Redesigning a minibinder against Hippea FliJ

The starting design was an 85-residue helical minibinder that met the flagellar export protein FliJ from Hippea through its first two helices.

Target sequence: MFVFKFEKLLKIKSRLLDEKQTQIALIDKEINSKKQEVLLLEDENQKRRVKLFSLLRSDNVDRNMVLFLNENIDKASKSIDYLNNQIEALKKMKVEYIEEAKALLKEKKKLERLKEKELQNYRVQQTKDEMRFLDEVANIKTANGRLGGN

Starting design: PSEPARELARLLRRMREFIRELGDSLKDDFRQVFLDPFEDIVKRRKGKTSPESRERIEAIADRFLDGDDDDDDAIEAAIERALDA

In silico complex, binder last:
């Protein structure tokens, strides 16, 4: 029966790689969610700027509405800046996790190649042992037939 | 001066009045409100806004929102030149 000496280590590296790949996918999902939020805030601010443009061209400009639109534009812009900073931090974390996943994959592949080589050697030896057994059985029959036939 | 240049000049003068009355915090948002119609006009005329035209109109907005009163003709002429760049 074939037993790979480092089977437990191979399983550990495989599990750690799977965990890292899941973490990367969750980071991507969070980045995409934050990007969508930025797009919505940018769209809202564009609408506010269009409204402000129209207001500033009117004959009787409501000063309180100018201040209100400006304040809301500023609030959304600060939120956009915060989200973009979070996106950049997540991108840096993703790079680190990708490098860790690459290292784990490299280690896993080394163990997989070693396992395959040892399995092939085991199968070759098993075939040799089977052939030696069959030769031994044939030799016993030949020896017994000479004594018994006689 | 073209009608778009006169319209944009009137917008800048109105914005400057509000900045003087209500505070400098309006400047950045007003700059963006001014640049959007400028870009629309250039896009209609040329298909796209060159980097040089954008930089020039941004400098005009910064000068006139931050600074001293220029006469209406000077503002309109500067805007017209930026639209044509």

The binder covered two target helices and the loop between them. Its Leu11, Met15, Phe18, Leu22, Phe30 and Val33 lay against a largely nonpolar surface that included the target's Leu52, Phe53, Leu56, Val61, Val66 and Leu67. Around this patch, binder Glu7, Glu21 and Asp36 formed salt bridges with target Arg57, Arg63 and Arg49, respectively. All structures and effects of sequence changes were inferred by computation, not measured. Each design was made from, and compared with, the best so far, called the incumbent.

1. Leu11Trp/Leu22Glu made the modelled interaction far weaker. In helix 1, Leu11 had rested against target Phe53 and Leu56, and Leu22 against target Leu67. The variant could not be placed reliably, so its contacts were unknown. A bulky indole might have crowded one site, or a carboxylate might have been poorly solvated at the other.

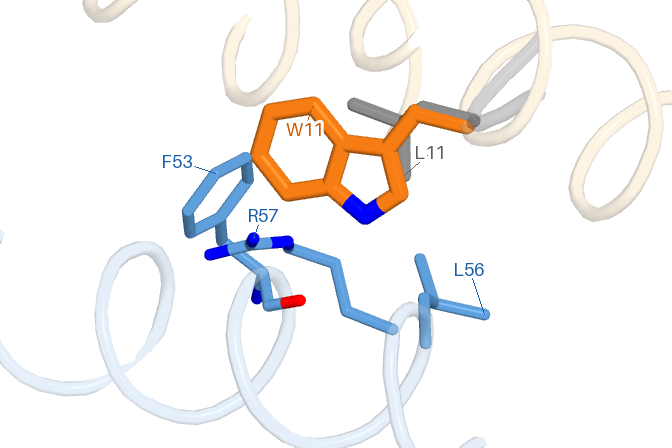
Leu11Trp laid onto the earlier design's pose near target Phe53, Leu56 and Arg57, with the old side chain gray, the new one orange and target residues blue. Each close-up shows one of several predicted models, with close polar atoms joined by dashes; the discussion ignores those that don't recur across predictions.

2. Leu11Glu alone also gave far lower predicted affinity, again without a dependable binding arrangement. Putting a charge against target Phe53 and Leu56 probably cost both hydrophobic contact and hydration. The starting design remained the incumbent.

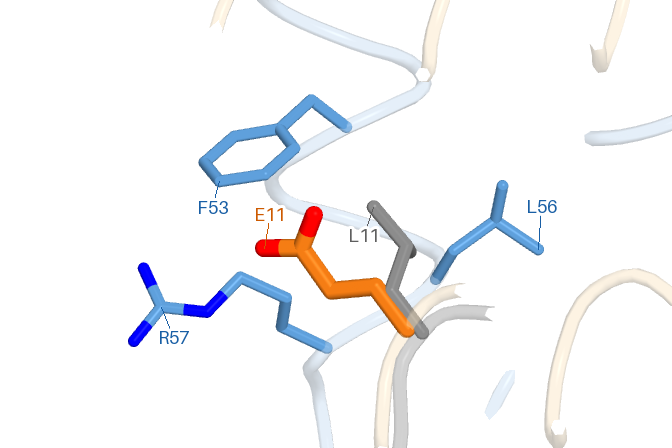
Leu11Glu laid onto the earlier design's pose beside target Phe53, Leu56 and Arg57.

3. Phe18Leu/Glu21Asp outperformed the incumbent in silico and replaced it. In helix 1, Phe18 had reached target Val61, Arg63 and Val66, whereas the smaller leucine touched only Arg63. Asp21 kept the glutamate's contact and salt bridge with that arginine. The contacts did not explain the gain, and neither replacement could be credited alone.

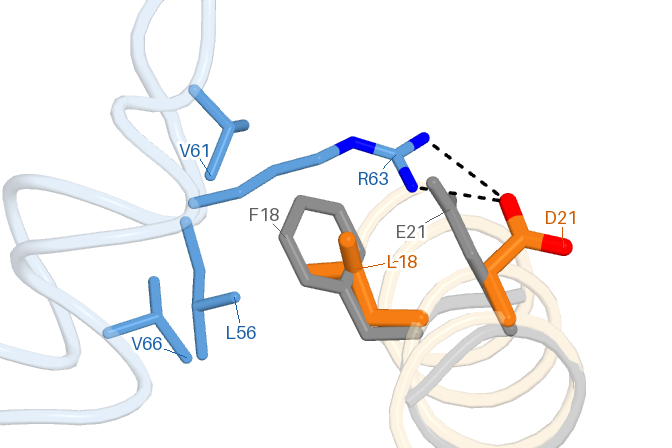
Phe18Leu/Glu21Asp with target Leu56, Val61, Arg63 and Val66.

4. With Glu7Asp/Pro37Gly, the modelled interaction got stronger, and both replacements were carried forward. In the incumbent, Glu7 had only grazed target Arg57, but the shorter aspartate formed a salt bridge with it. Gly37 gave up most of the proline's contact with target Phe53. Better charge pairing or the removal of a rigid proline from helix 2 might have helped, but the two were not separated.

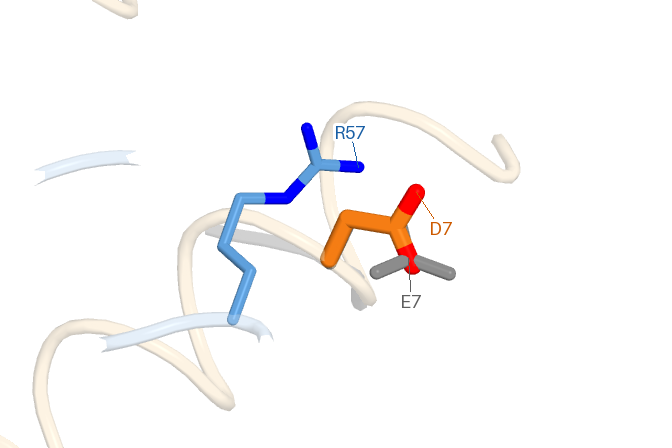
Glu7Asp beside target Arg57.

5. Predicted affinity was higher with Asp29Asn, which became the incumbent. Asp29, in helix 2, had lain against target Ile73 with its negative charge close to target Asp74. Asparagine kept the Ile73 contact and hydrogen-bonded to target Asn70 and Asp74. A neutral amide of similar size, able to donate hydrogen bonds, had apparently turned repulsion into attraction.

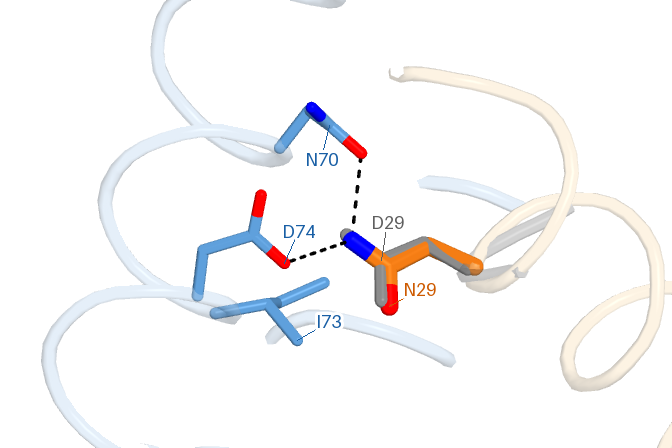
Asp29Asn with target Asn70, Ile73 and Asp74.

6. Ser25Asp left the modelled interaction essentially unchanged and was not kept. The serine in helix 2 had only brushed target Asn70, and the aspartate made similarly faint contact with Asn70 and Asp74. The position was probably too peripheral for the added charge to matter.

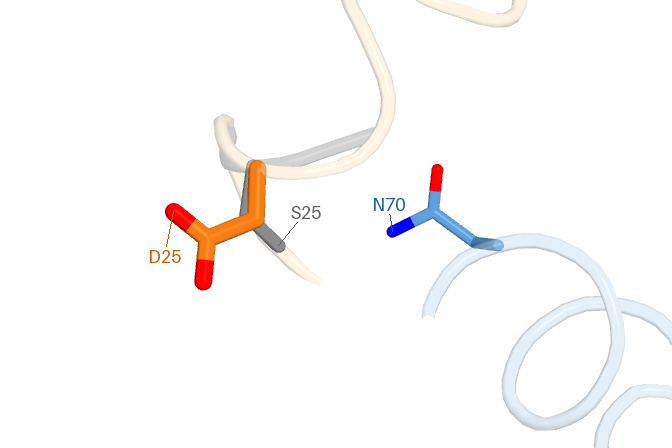
Ser25Asp near target Asn70.

7. Asn29Gly underperformed in silico. Glycine lost the hydrogen bonds to target Asn70 and Asp74 and the contact with Ile73, staying only marginally in reach of Asn70. Binder Ser25 gained a backbone hydrogen bond to Asn70, and binder Leu26 reached target Leu67, but these did not compensate. This suggested that Asn29 contributed more than the absence of a negative charge, although glycine might also have loosened the helix.

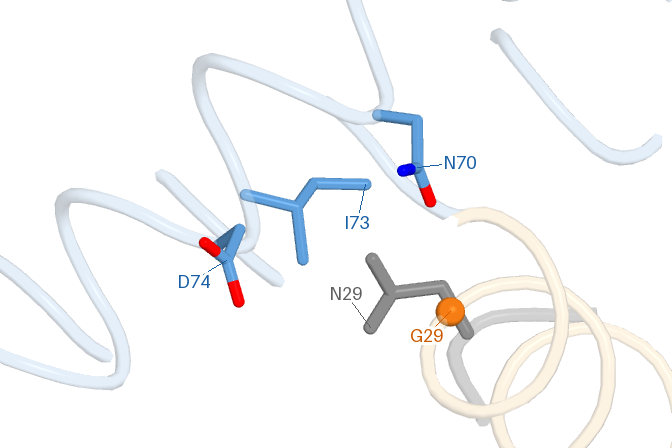
Asn29Gly with target Asn70, Ile73 and Asp74.

8. Arg14Lys/Met15Tyr lowered predicted affinity. Lysine preserved the arginine's hydrogen bonds to the backbone of target Leu56 and Ser58 but lost its contact with Val61. Tyrosine, like methionine, lay against Leu56. Elsewhere in helix 1, Asp7 lost its salt bridge to target Arg57, Leu11 its contact with Leu56, and Leu18 its contact with Arg63. The rigid ring might have shifted the helix, but the lysine could also have been responsible.

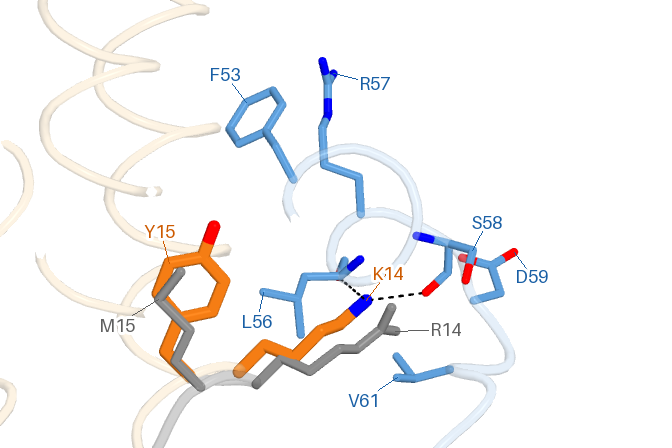
Arg14Lys/Met15Tyr with target Phe53, Leu56, Arg57, Ser58, Asp59 and Val61.

9. The design with Glu39Asp/Ala59Asp performed on a par with the incumbent in silico and was set aside. These binder positions, in helices 2 and 3, made no lasting contact with the target before or after, which plausibly explained the indifference.

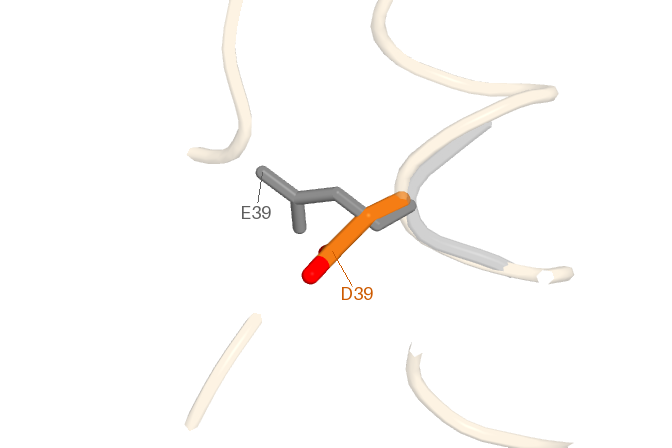
Glu39Asp, with no target residue close enough to be drawn.

10. The modelled interaction became much weaker with Leu26Asn/Val33Ile. In helix 2, Asn26 kept the leucine's contact with target Asn70 and added a hydrogen bond. Ile33 kept the valine's contacts with target Arg49, Leu52 and Phe53 and also reached Leu56. However, binder Leu22 lost contact with target Arg63, Phe30 lost contact with Leu52, and Asp36 lost its salt bridge to Arg49. Either added polarity or added bulk might have unsettled the fit, so that local gains came at a wider cost.

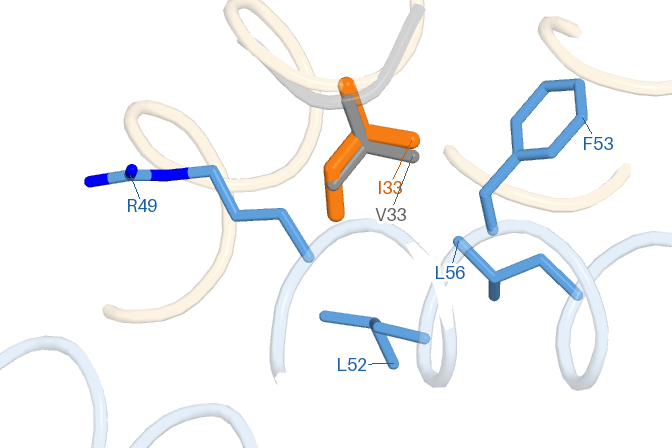
Val33Ile with target Arg49, Leu52, Phe53 and Leu56.

11. Asp21Glu/Gln32Leu made no appreciable difference to predicted affinity and was not adopted. Either acid at position 21 formed the salt bridge with target Arg63. Leu32 lay along target Arg49 as the glutamine had, suggesting that this contact did not need an amide. Binder Leu26 also reached target Val66, without evident benefit.

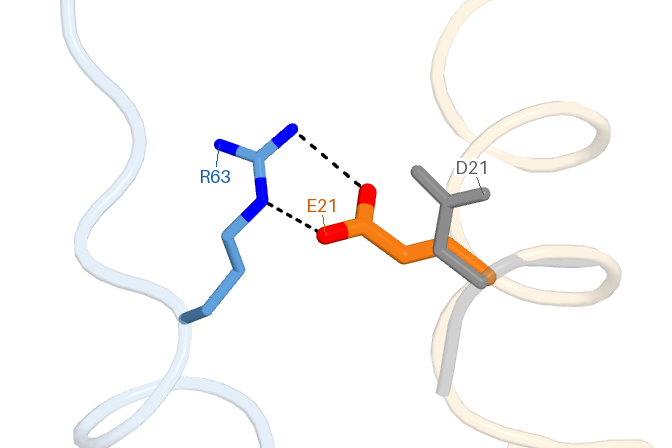
Asp21Glu beside target Arg63.

12. Asp7Glu/Leu11Val roughly matched the incumbent in silico and did not displace it. Glu7 kept the salt bridge and lay more closely along target Arg57, so aspartate was not essential in this setting. Val11 retained target Phe53 and Leu56 and added Arg57, while binder Leu8 came against Phe53. A smaller side chain thus seemed acceptable at position 11 if it stayed nonpolar.

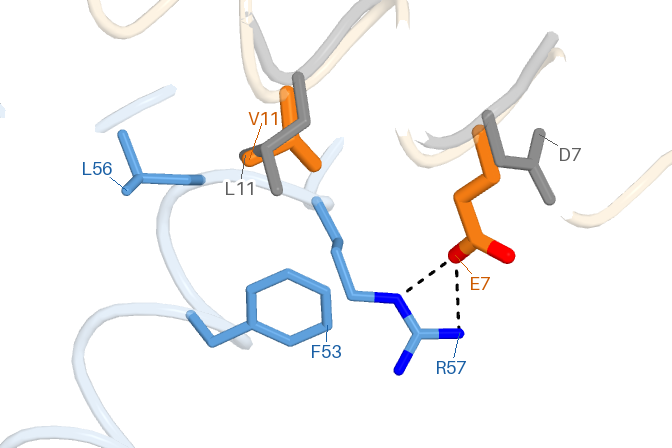
Asp7Glu/Leu11Val with target Phe53, Leu56 and Arg57.

13. Predicted affinity held steady with Asp21Ser, and the incumbent stayed. Serine gave up the salt bridge and nearly all contact with target Arg63. That ion pair therefore appeared to contribute little, perhaps because water competed for both charges.

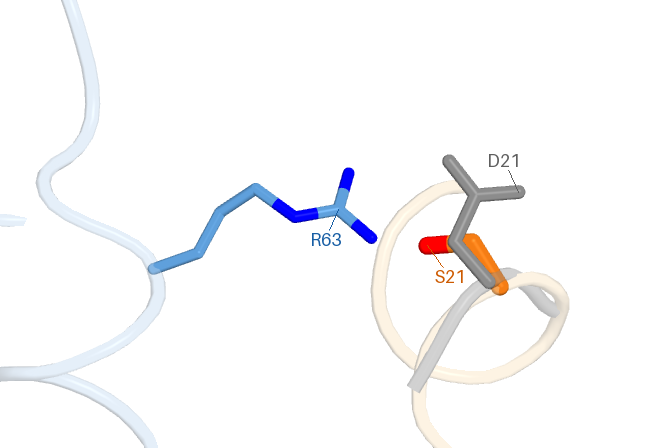
Asp21Ser beside target Arg63.

14. Met15Asn weakened the modelled interaction. Asparagine still touched target Leu56 and added a hydrogen bond to its backbone. Binder Arg14 lost its own bond to that backbone and its contact with Val61, instead engaging the target's Arg57 backbone and Asp59 side chain. Binder Leu11 gained contact with Arg57, while Phe30 lost target Leu52. Methionine's flexible, nonpolar chain probably suited this site better than a short amide.

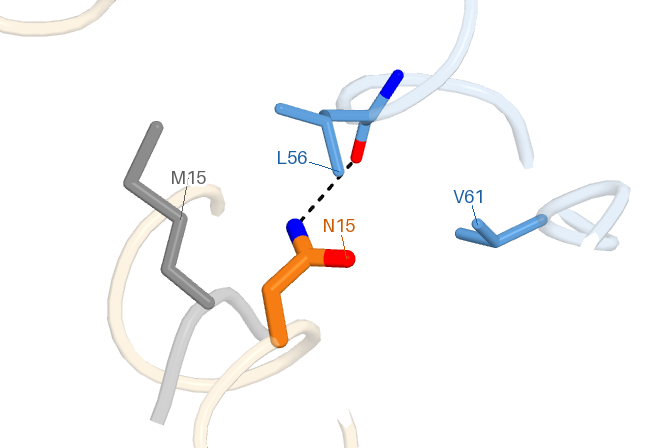
Met15Asn with target Leu56 and Val61.

15. Gly37Phe neither raised nor lowered predicted affinity appreciably and was not retained. The ring restored contact with target Phe53, which glycine had scarcely reached, and binder Ser25 gained a backbone hydrogen bond to target Asn70. As with the original proline, covering Phe53 from this position brought no apparent advantage.

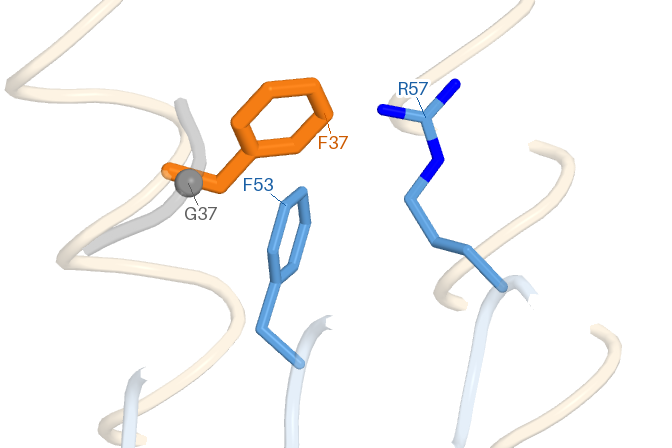
Gly37Phe with target Phe53 and Arg57.

16. With Asp21Glu/Ser25Asp, the modelled interaction was about as strong as the incumbent's, and neither replacement was kept. Glu21 held the salt bridge to target Arg63 but no longer lay along its side chain. Asp25 skimmed target Asn70 and Asp74, where serine had skimmed Asn70, and binder Leu26 reached target Val66. Both positions again appeared tolerant.

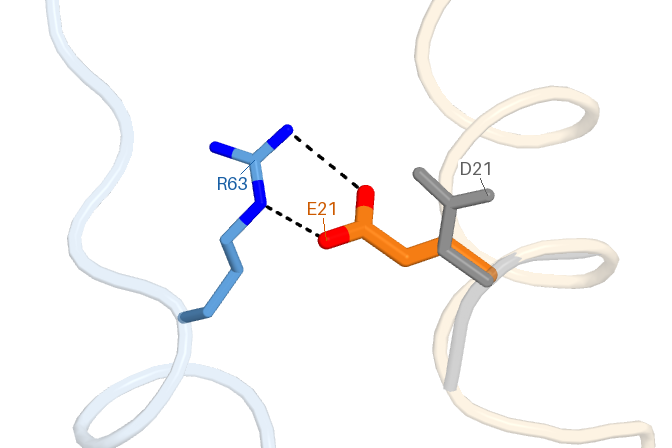
Asp21Glu beside target Arg63.

The best overall was design 5, which carried Glu7Asp/Phe18Leu/Glu21Asp/Asp29Asn/Pro37Gly. It had a confidently modelled interface and far higher predicted affinity than the starting design.

Final design: PSEPARDLARLLRRMRELIRDLGDSLKDNFRQVFLDGFEDIVKRRKGKTSPESRERIEAIADRFLDGDDDDDDAIEAAIERALDA

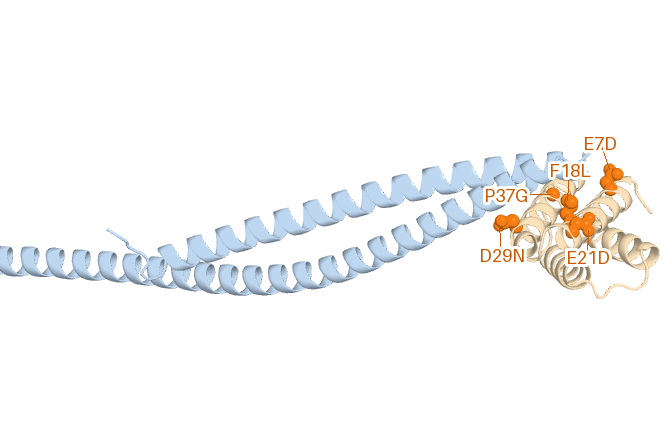
The final complex, with the target pale blue, the binder pale orange and side chains that differ from the start as orange spheres.

Against this target, the predictions favored a nonpolar core of binder Leu11, Met15, Phe30 and Val33 over target Leu52, Phe53 and Leu56, flanked by binder Leu18, Leu22 and Leu26. Position 11 suited a modest aliphatic side chain, and position 15 did best with methionine. The clearest single gain was a neutral hydrogen-bond donor, asparagine, at position 29, facing target Asn70 and Asp74. The favored design also kept Arg14 bonded to the target backbone at Leu56 and Ser58, and acids at positions 7 and 36 opposite target Arg57 and Arg49. Binder positions 21, 25, 32 and 37 tolerated change.

The predictions argued against an acid at position 11 or 29, glycine at 29 and asparagine at 15. Leu11Trp/Leu22Glu, Arg14Lys/Met15Tyr and Leu26Asn/Val33Ile were disfavored as pairs. Above all, they favored preserving the fit of both binder helices over adding a local contact that displaced others.